# Side-chain swaps in an antibody Fv against Predicted ORF

Target, Predicted ORF: MARYMREDLRNDLKGINEVAKERGKVTYLEAQGRNGYTGLDEYSSITNRCIRTIKCGTPKECLHAALEWAI

Starting Fv, with heavy (HC) and light (LC) chains each numbered sequentially: VH: QVQLVQSGAEVKKPGSSVKVSCKASGGTLSNYFVSWVRQAPGQGLEWMGGIEPIEGIANYAQKFQGRVTITADESTSTAYMELSSLRSEDTAVYYCARRPDYFYVSDDDDYEPSEIWGQGTTVTVSS VL: QSALTQPASVSASPGQSITISCTGTSSNIGYKYPVSWYQQHPGKAPKLLIFDDNKRPSGVSHRFSGSKSGNTASLTISGLQAEDEADYYCSSGDDDNVNVFGTGTKVTVL

Modelled complex:
Amino acid sequence: MARYMREDLRNDLKGINEVAKERGKVTYLEAQGRNGYTGLDEYSSITNRCIRTIKCGTPKECLHAALEWAI
Amino acid sequence: QVQLVQSGAEVKKPGSSVKVSCKASGGTLSNYFVSWVRQAPGQGLEWMGGIEPIEGIANYAQKFQGRVTITADESTSTAYMELSSLRSEDTAVYYCARRPDYFYVSDDDDYEPSEIWGQGTTVTVSS
Amino acid sequence: QSALTQPASVSASPGQSITISCTGTSSNIGYKYPVSWYQQHPGKAPKLLIFDDNKRPSGVSHRFSGSKSGNTASLTISGLQAEDEADYYCSSGDDDNVNVFGTGTKVTVL
Repeated sequence: MARYMREDLRNDLKGINEVAKERGKVTYLEAQGRNGYTGLDEYSSITNRCIRTIKCGTPKECLHAALEWAI
Repeated sequence: QVQLVQSGAEVKKPGSSVKVSCKASGGTLSNYFVSWVRQAPGQGLEWMGGIEPIEGIANYAQKFQGRVTITADESTSTAYMELSSLRSEDTAVYYCARRPDYFYVSDDDDYEPSEIWGQGTTVTVSS
Repeated sequence: QSALTQPASVSASPGQSITISCTGTSSNIGYKYPVSWYQQHPGKAPKLLIFDDNKRPSGVSHRFSGSKSGNTASLTISGLQAEDEADYYCSSGDDDNVNVFGTGTKVTVL
């Protein structure tokens, strides 16, 4: 039984954010707890403030959204 | 087989506080998100707030910010909701509910929500 | 925090199908927030019918189905039965880091 937990998502986001930066994005993603779900939020690399929520759901749903965001 | 058992009905005066308990009988609140939801007579469901015991952080709906405190005691598998400065419009049935916290649950095809609700606690605030 | 908008009541005869709408704002529902649906009979606690927009927990009849398009979620009850007479609520997360319920819909079986 494979488990993909919020901490695994946080580790994968490090690589996703590096690829996005190489492709010219000036924002990055972080994941945190959100009322029993995982919240995937986008932050400005300039201000380090939250711009918006990308997805609220399971860690795997958030991973899928993060990969789409980085394309 | 887990049940959420809530404390008994309360009659309160305006300006006082009420603290409702919610015990997970036959189970635990660890790895669960616990919500508190109220329902005034003849009205709809209203989300008050919730807590993730793992992270120890409670969130509250803006309407209740400053008047509600939600806590959990892992040693007794009990959650609490305390509402202060009671008014007549706080007369309602108060429910607790728990569901698996997705932090620990795989979202592969095996996810099955085991959301359960307490029986409700009637709080009457006499004016 | 505004509640999600539902029709106040819907009625139909046994065997018919009904659809209950749940309309949110720009800050909820949509792509980013999963929608749940609840059934509540008088004097009882709510029961989860639909989660993650369109999935049924074990034990929930296939007569209940959920869908979502834009900021509107829908619950469809097909083959309406007397025991389906109840109140129905949608719920969603919100950009304010809270959950919100819909206004509720009373379903009457004629």

All structures and binding effects described here are computed predictions, plausible but unmeasured.

## Trial 1: HC E52F and F103D

HC Glu52 forms a salt bridge with target Arg6, and HC Phe103 packs against target Met5 and Arg6. The swaps are predicted to be strongly deleterious. Asp103 pairs with Arg6 and hydrogen-bonds to target Thr38, but Phe52 finds no stable partner. The pose shifts and HC Glu55 also loses Arg6, probably outweighing the new bridge.

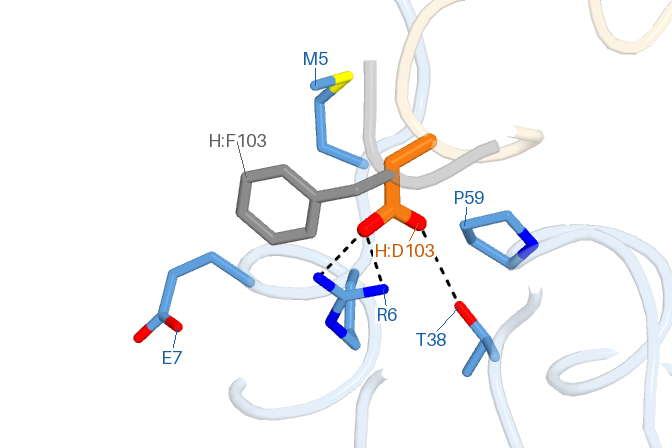
HC F103D, with the old side chain gray, the new one orange, and target residues including Met5, Arg6 and Thr38 blue. Here and below, any dashes link polar atoms that lie close in one sampled model; the description keeps to bonds found in a majority of the models.

## Trial 2: HC E52R and D107K

In the starting design, still the running best, HC Glu52 pairs with target Arg6 and HC Asp107 rests against target Lys60. The predicted effect is strongly negative. No reliable pose emerges, possibly because both swaps put positive charge beside basic target residues.

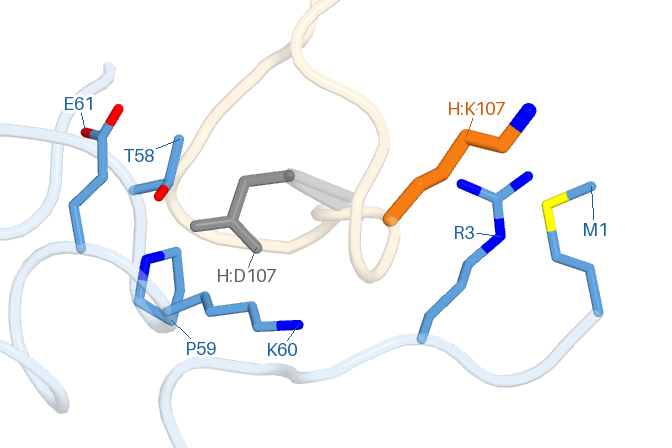
HC D107K near target Pro59, Lys60 and Glu61.

## Trial 3: HC F33V and LC P34R

HC Phe33 covers target Asn35 and Gly36, while LC Pro34 lies against target Tyr37. This pair is predicted to be highly deleterious. The complex cannot be placed with confidence, leaving no contacts to explain the result.

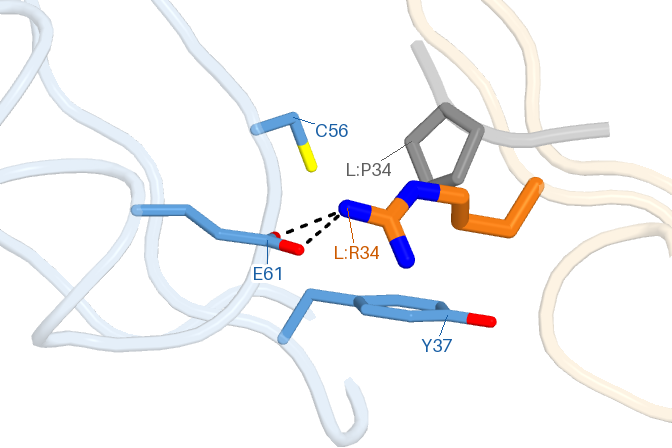
LC P34R near target Tyr37, Cys56 and Glu61.

## Trial 4: LC V98R

LC Val98 only grazes target Asn35. The swap is predicted to be beneficial and enters the running best. Arg98 packs against target Arg34 and hydrogen-bonds through its backbone to Asn35, while HC Tyr104 gains target Arg3. The added contacts apparently outweigh the proximity of two positive charges.

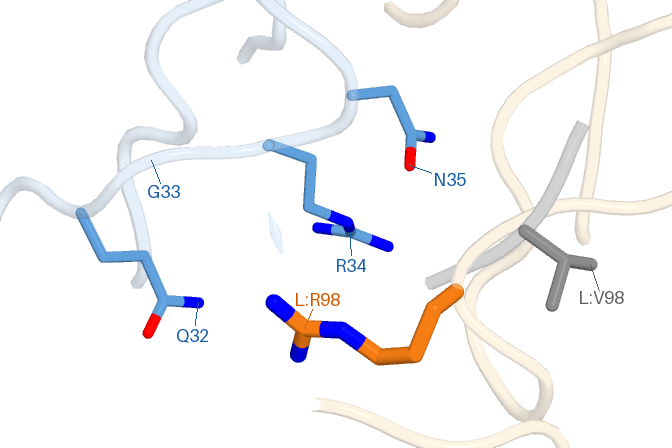
LC V98R beside target Arg34 and Asn35.

## Trial 5: HC D101L and LC P34V

HC Asp101 forms a salt bridge with target Arg6, and LC Pro34 touches target Tyr37 and Cys56. The predicted effect is negative. In a shifted pose, Leu101 meets target Gly36, and Val34 contacts target Tyr37, Gly57 and the Cys56 backbone. LC Tyr31 releases target Lys55. Losing either the charge pair or proline's rigidity could be responsible.

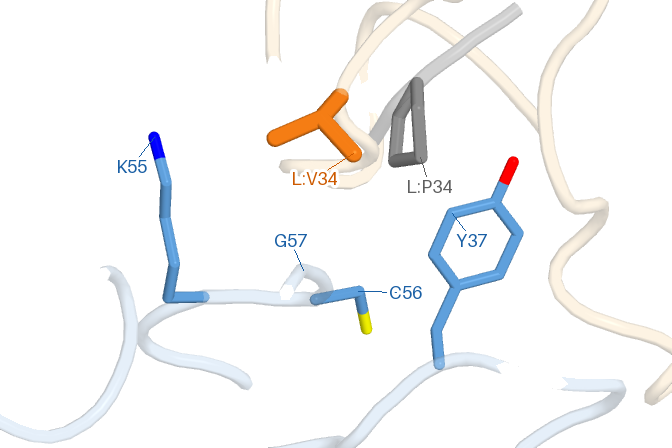
LC P34V with target Tyr37, Cys56 and Gly57.

## Trial 6: HC F33P, LC D94A and LC N97K

HC Phe33 packs on target Asn35 and Gly36, the LC Asp94 backbone bonds to target Arg34, and LC Asn97 currently lacks a steady partner. Together the swaps are predicted to be beneficial, and all join the running best.

Pro33 retains Asn35, Ala94 retains the backbone bond, and Lys97 lies along Arg34. HC Ser35 and Glu52 gain hydrogen bonds to Asn35, although HC Glu55 loses its salt bridges. A closer fit around Asn35 may explain the gain, but no single swap can be credited.

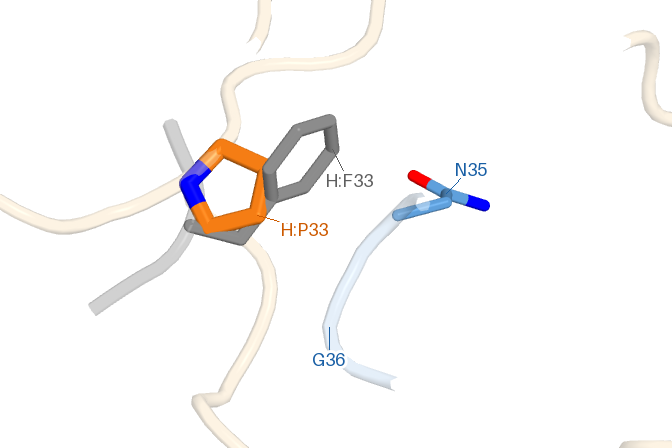
HC F33P beside target Asn35 and Gly36.

## Trial 7: HC Y102T and LC G93L

HC Tyr102 packs on target Gly36 and Tyr37, with a backbone bond to Gly36; LC Gly93 makes no lasting contact. The predicted effect is positive, and both swaps are carried forward.

Leu93 reaches target Arg34, Tyr37 and Cys56, plausibly filling space that glycine leaves empty. Thr102 contacts target Met5 and Pro59, while HC Phe103 takes over the Gly36 contacts. Either this loop rearrangement or the added nonpolar packing could supply the gain.

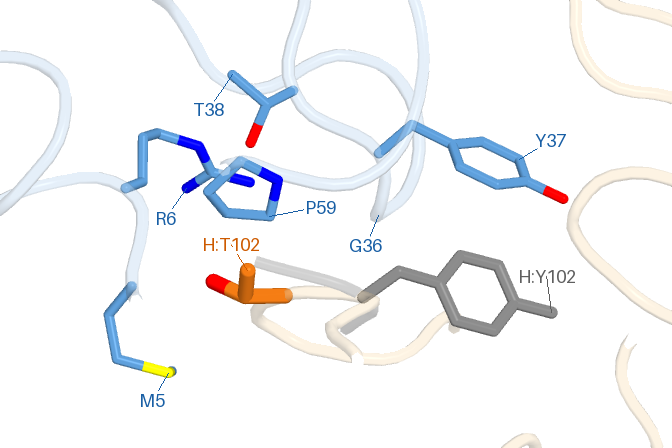
HC Y102T among target Met5, Gly36, Tyr37 and Pro59.

## Trial 8: LC K32F

LC Lys32 packs against target Thr53, hydrogen-bonds to its backbone, and pairs backbone to backbone with target Cys56. This swap alone is predicted to be strongly deleterious. Phe32 keeps the Cys56 bond and touches target Ile54 but loses Thr53, and HC Thr102 loses its packing. The site seems to need a long hydrogen-bond donor, which a phenyl ring cannot provide.

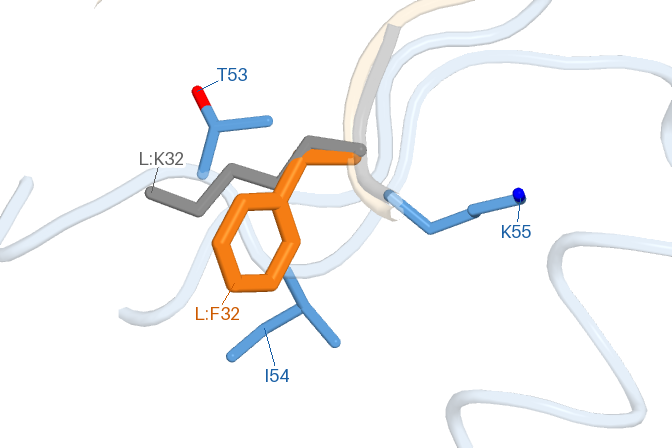
LC K32F beside target Thr53, Ile54 and Lys55.

## Trial 9: LC A94L

LC Ala94 bonds to target Arg34 through its backbone. The predicted effect is large and negative. Leu94 preserves that bond, so local contacts explain little. HC Arg99 and Asp101 lose hydrogen bonds to target Asn35 and Arg6, respectively, suggesting that the added bulk disturbs the wider fit.

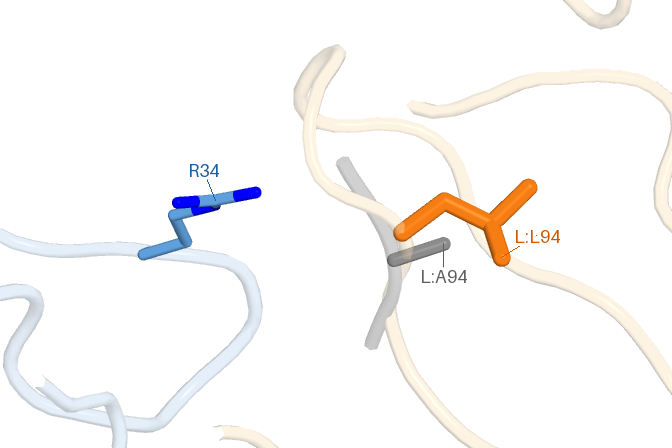
LC A94L beside target Arg34.

## Trial 10: LC K97E and R98W

LC Lys97 now packs on target Arg34 and forms a salt bridge with target Asp41; the LC Arg98 backbone bonds to Arg34. The pair is predicted to be deleterious. Trp98 contacts Arg34 and target Asn35, but Glu97 disengages, perhaps repelled by Asp41. HC Asp101 and Thr102 also lose contacts, so the cause may be spread out.

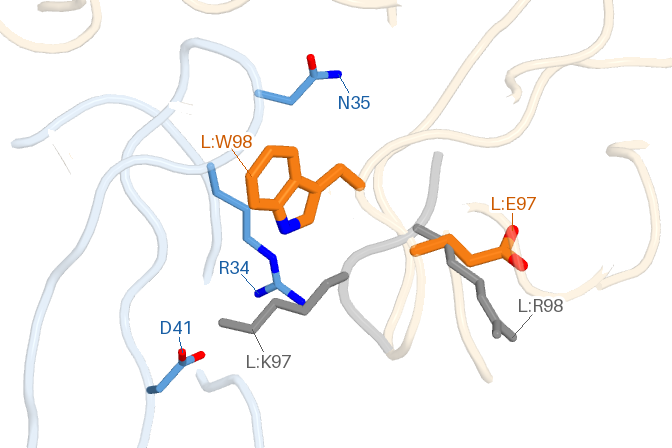
LC R98W and K97E with target Arg34, Asn35 and Asp41.

## Trial 11: HC T102D and LC K97T

HC Thr102 touches target Met5 and Pro59, and LC Lys97 engages target Arg34 and Asp41. The swaps are predicted to be roughly neutral and are not retained. Asp102 packs on Met5 and target Arg6 and bonds to the Arg6 backbone. Thr97 keeps only Arg34. The Asp41 bridge may be dispensable, or the new bond may offset its loss.

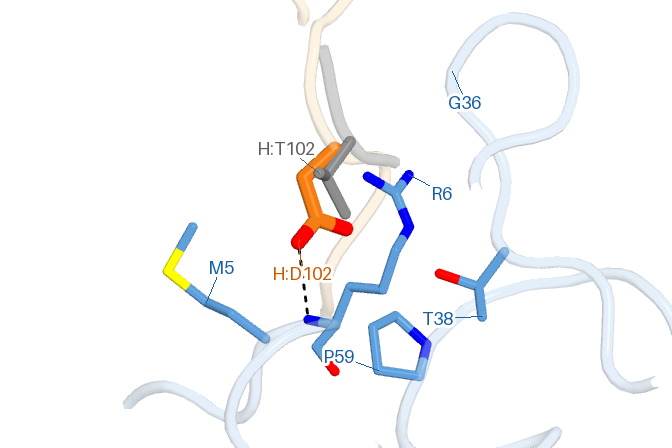
HC T102D near target Met5, Arg6 and Pro59.

## Trial 12: HC E52D and LC R98L

HC Glu52 hydrogen-bonds to the target Asn35 backbone, and the LC Arg98 backbone bonds to target Arg34. The predicted effect is strongly negative. Neither replacement holds a steady contact, and LC Tyr31 loses target Lys55. Aspartate, one methylene shorter than glutamate, may fall short of Asn35, though Leu98 could contribute too.

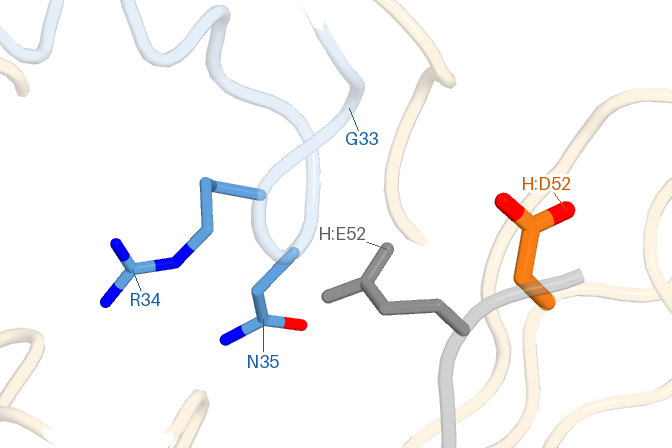
HC E52D near target Gly33, Arg34 and Asn35.

## Trial 13: HC E52D and F103E

HC Glu52 bonds to target Asn35, while HC Phe103 packs on target Gly36 and Tyr37 and shares a backbone bond with Gly36. The combination is predicted to be deleterious. Asp52 merely brushes the target loop, and Glu103 trades its contacts for a salt bridge to target Arg6. As in trial 1, that bridge appears insufficient to cover the accompanying losses.

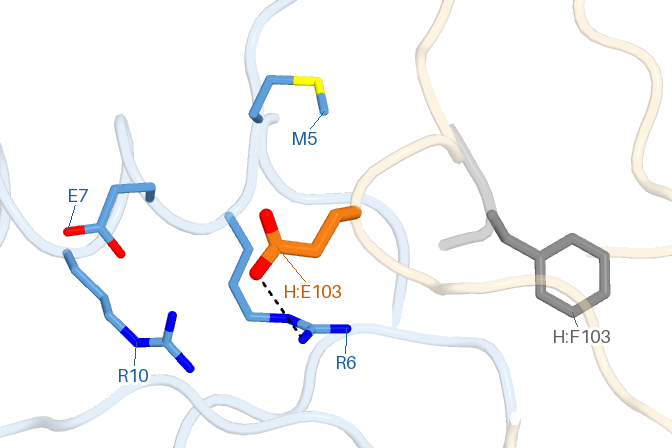
HC F103E near target Met5, Arg6 and Arg10, with the old binder superimposed on the new pose.

## Trial 14: HC E52D and LC K32N

HC Glu52 holds target Asn35, and LC Lys32 holds target Thr53 and Cys56. Swapping both is predicted to be highly deleterious. The replacements make only glancing contact, and neighboring LC Tyr31 loses target Lys55. Both remain polar but are shorter, suggesting that reach matters.

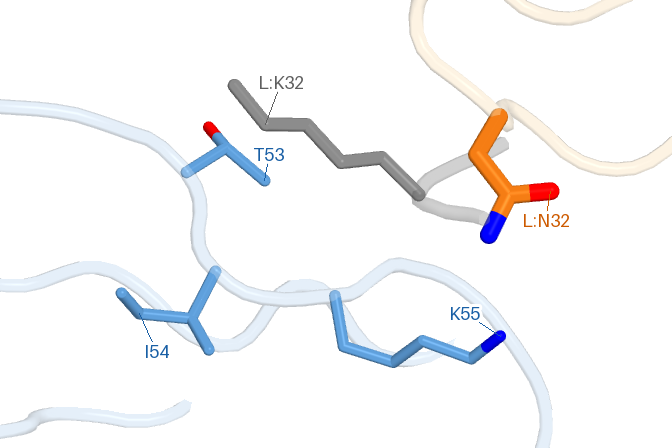
LC K32N near target Thr53, Ile54 and Lys55.

## Trial 15: HC T102H and LC Y31H

HC Thr102 contacts target Met5 and Pro59; LC Tyr31 packs on target Lys55 and bonds to it through the backbone. The predicted effect is markedly negative. His102 keeps only Met5. His31 bonds to the target Thr53 backbone instead of Lys55, and LC Lys32 stops packing on Thr53. A weaker hold on this strand is one possible cause.

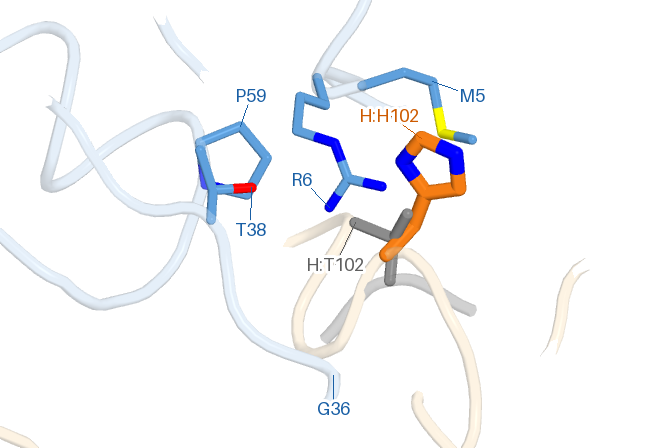
HC T102H near target Met5, Arg6 and Pro59.

## Trial 16: HC P33Y

HC Pro33 rests against target Asn35. The swap is predicted to be strongly deleterious. Tyr33 touches both Asn35 and target Gly36, but HC Ser35 loses its hydrogen bond to Asn35 and HC Arg99 its packing there. The large ring probably crowds the arrangement that forms around proline.

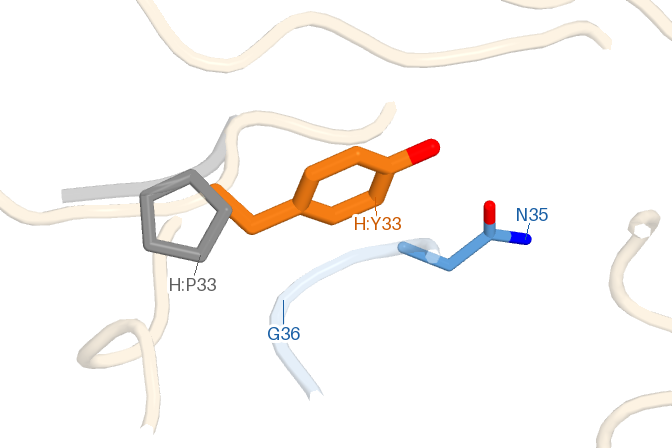
HC P33Y beside target Asn35 and Gly36, with the old binder superimposed on the new pose.

## The resulting design

The overall best comes from trial 7 and carries HC F33P and Y102T with LC G93L, D94A, N97K and V98R. It is predicted to be far better than the start, with a confidently modelled interface.

Its sequence: VH: QVQLVQSGAEVKKPGSSVKVSCKASGGTLSNYPVSWVRQAPGQGLEWMGGIEPIEGIANYAQKFQGRVTITADESTSTAYMELSSLRSEDTAVYYCARRPDTFYVSDDDDYEPSEIWGQGTTVTVSS VL: QSALTQPASVSASPGQSITISCTGTSSNIGYKYPVSWYQQHPGKAPKLLIFDDNKRPSGVSHRFSGSKSGNTASLTISGLQAEDEADYYCSSLADDKRNVFGTGTKVTVL

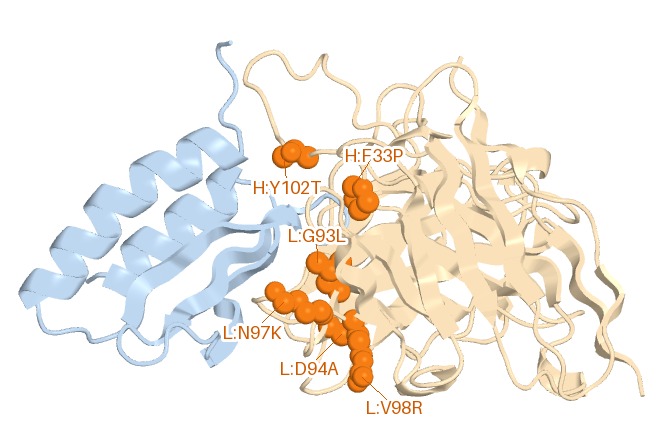
The final complex, with the target pale blue, the binder pale orange, and side chains that differ from the start as orange spheres.

## What the predictions favor

The interface centers on target Arg34 to Tyr37. Around Asn35, the predictions favor compact HC Pro33 with hydrogen bonds from HC Ser35, Glu52 and Arg99. Around Arg34, they favor small LC Ala94 and long LC Arg98, with LC Lys97 apparently more replaceable. Nonpolar LC Leu93, LC Pro34 and HC Phe103 pack against Tyr37.

On one flank, target Thr53 to Cys56 suits a long donor at LC Lys32 and the ring of LC Tyr31. On the other, HC Asp101, Thr102 and Tyr104 meet target Arg3, Met5, Arg6 and Pro59, with a small polar residue seemingly adequate at HC 102.

Single swaps argue against phenylalanine at LC 32, leucine at LC 94 and tyrosine at HC 33. Paired swaps argue, less directly, against shortening or replacing HC Glu52 and against trading HC Phe103 for an acid. A new salt bridge or a larger side chain is not favored when the surrounding hydrogen bonds and packing are lost with it.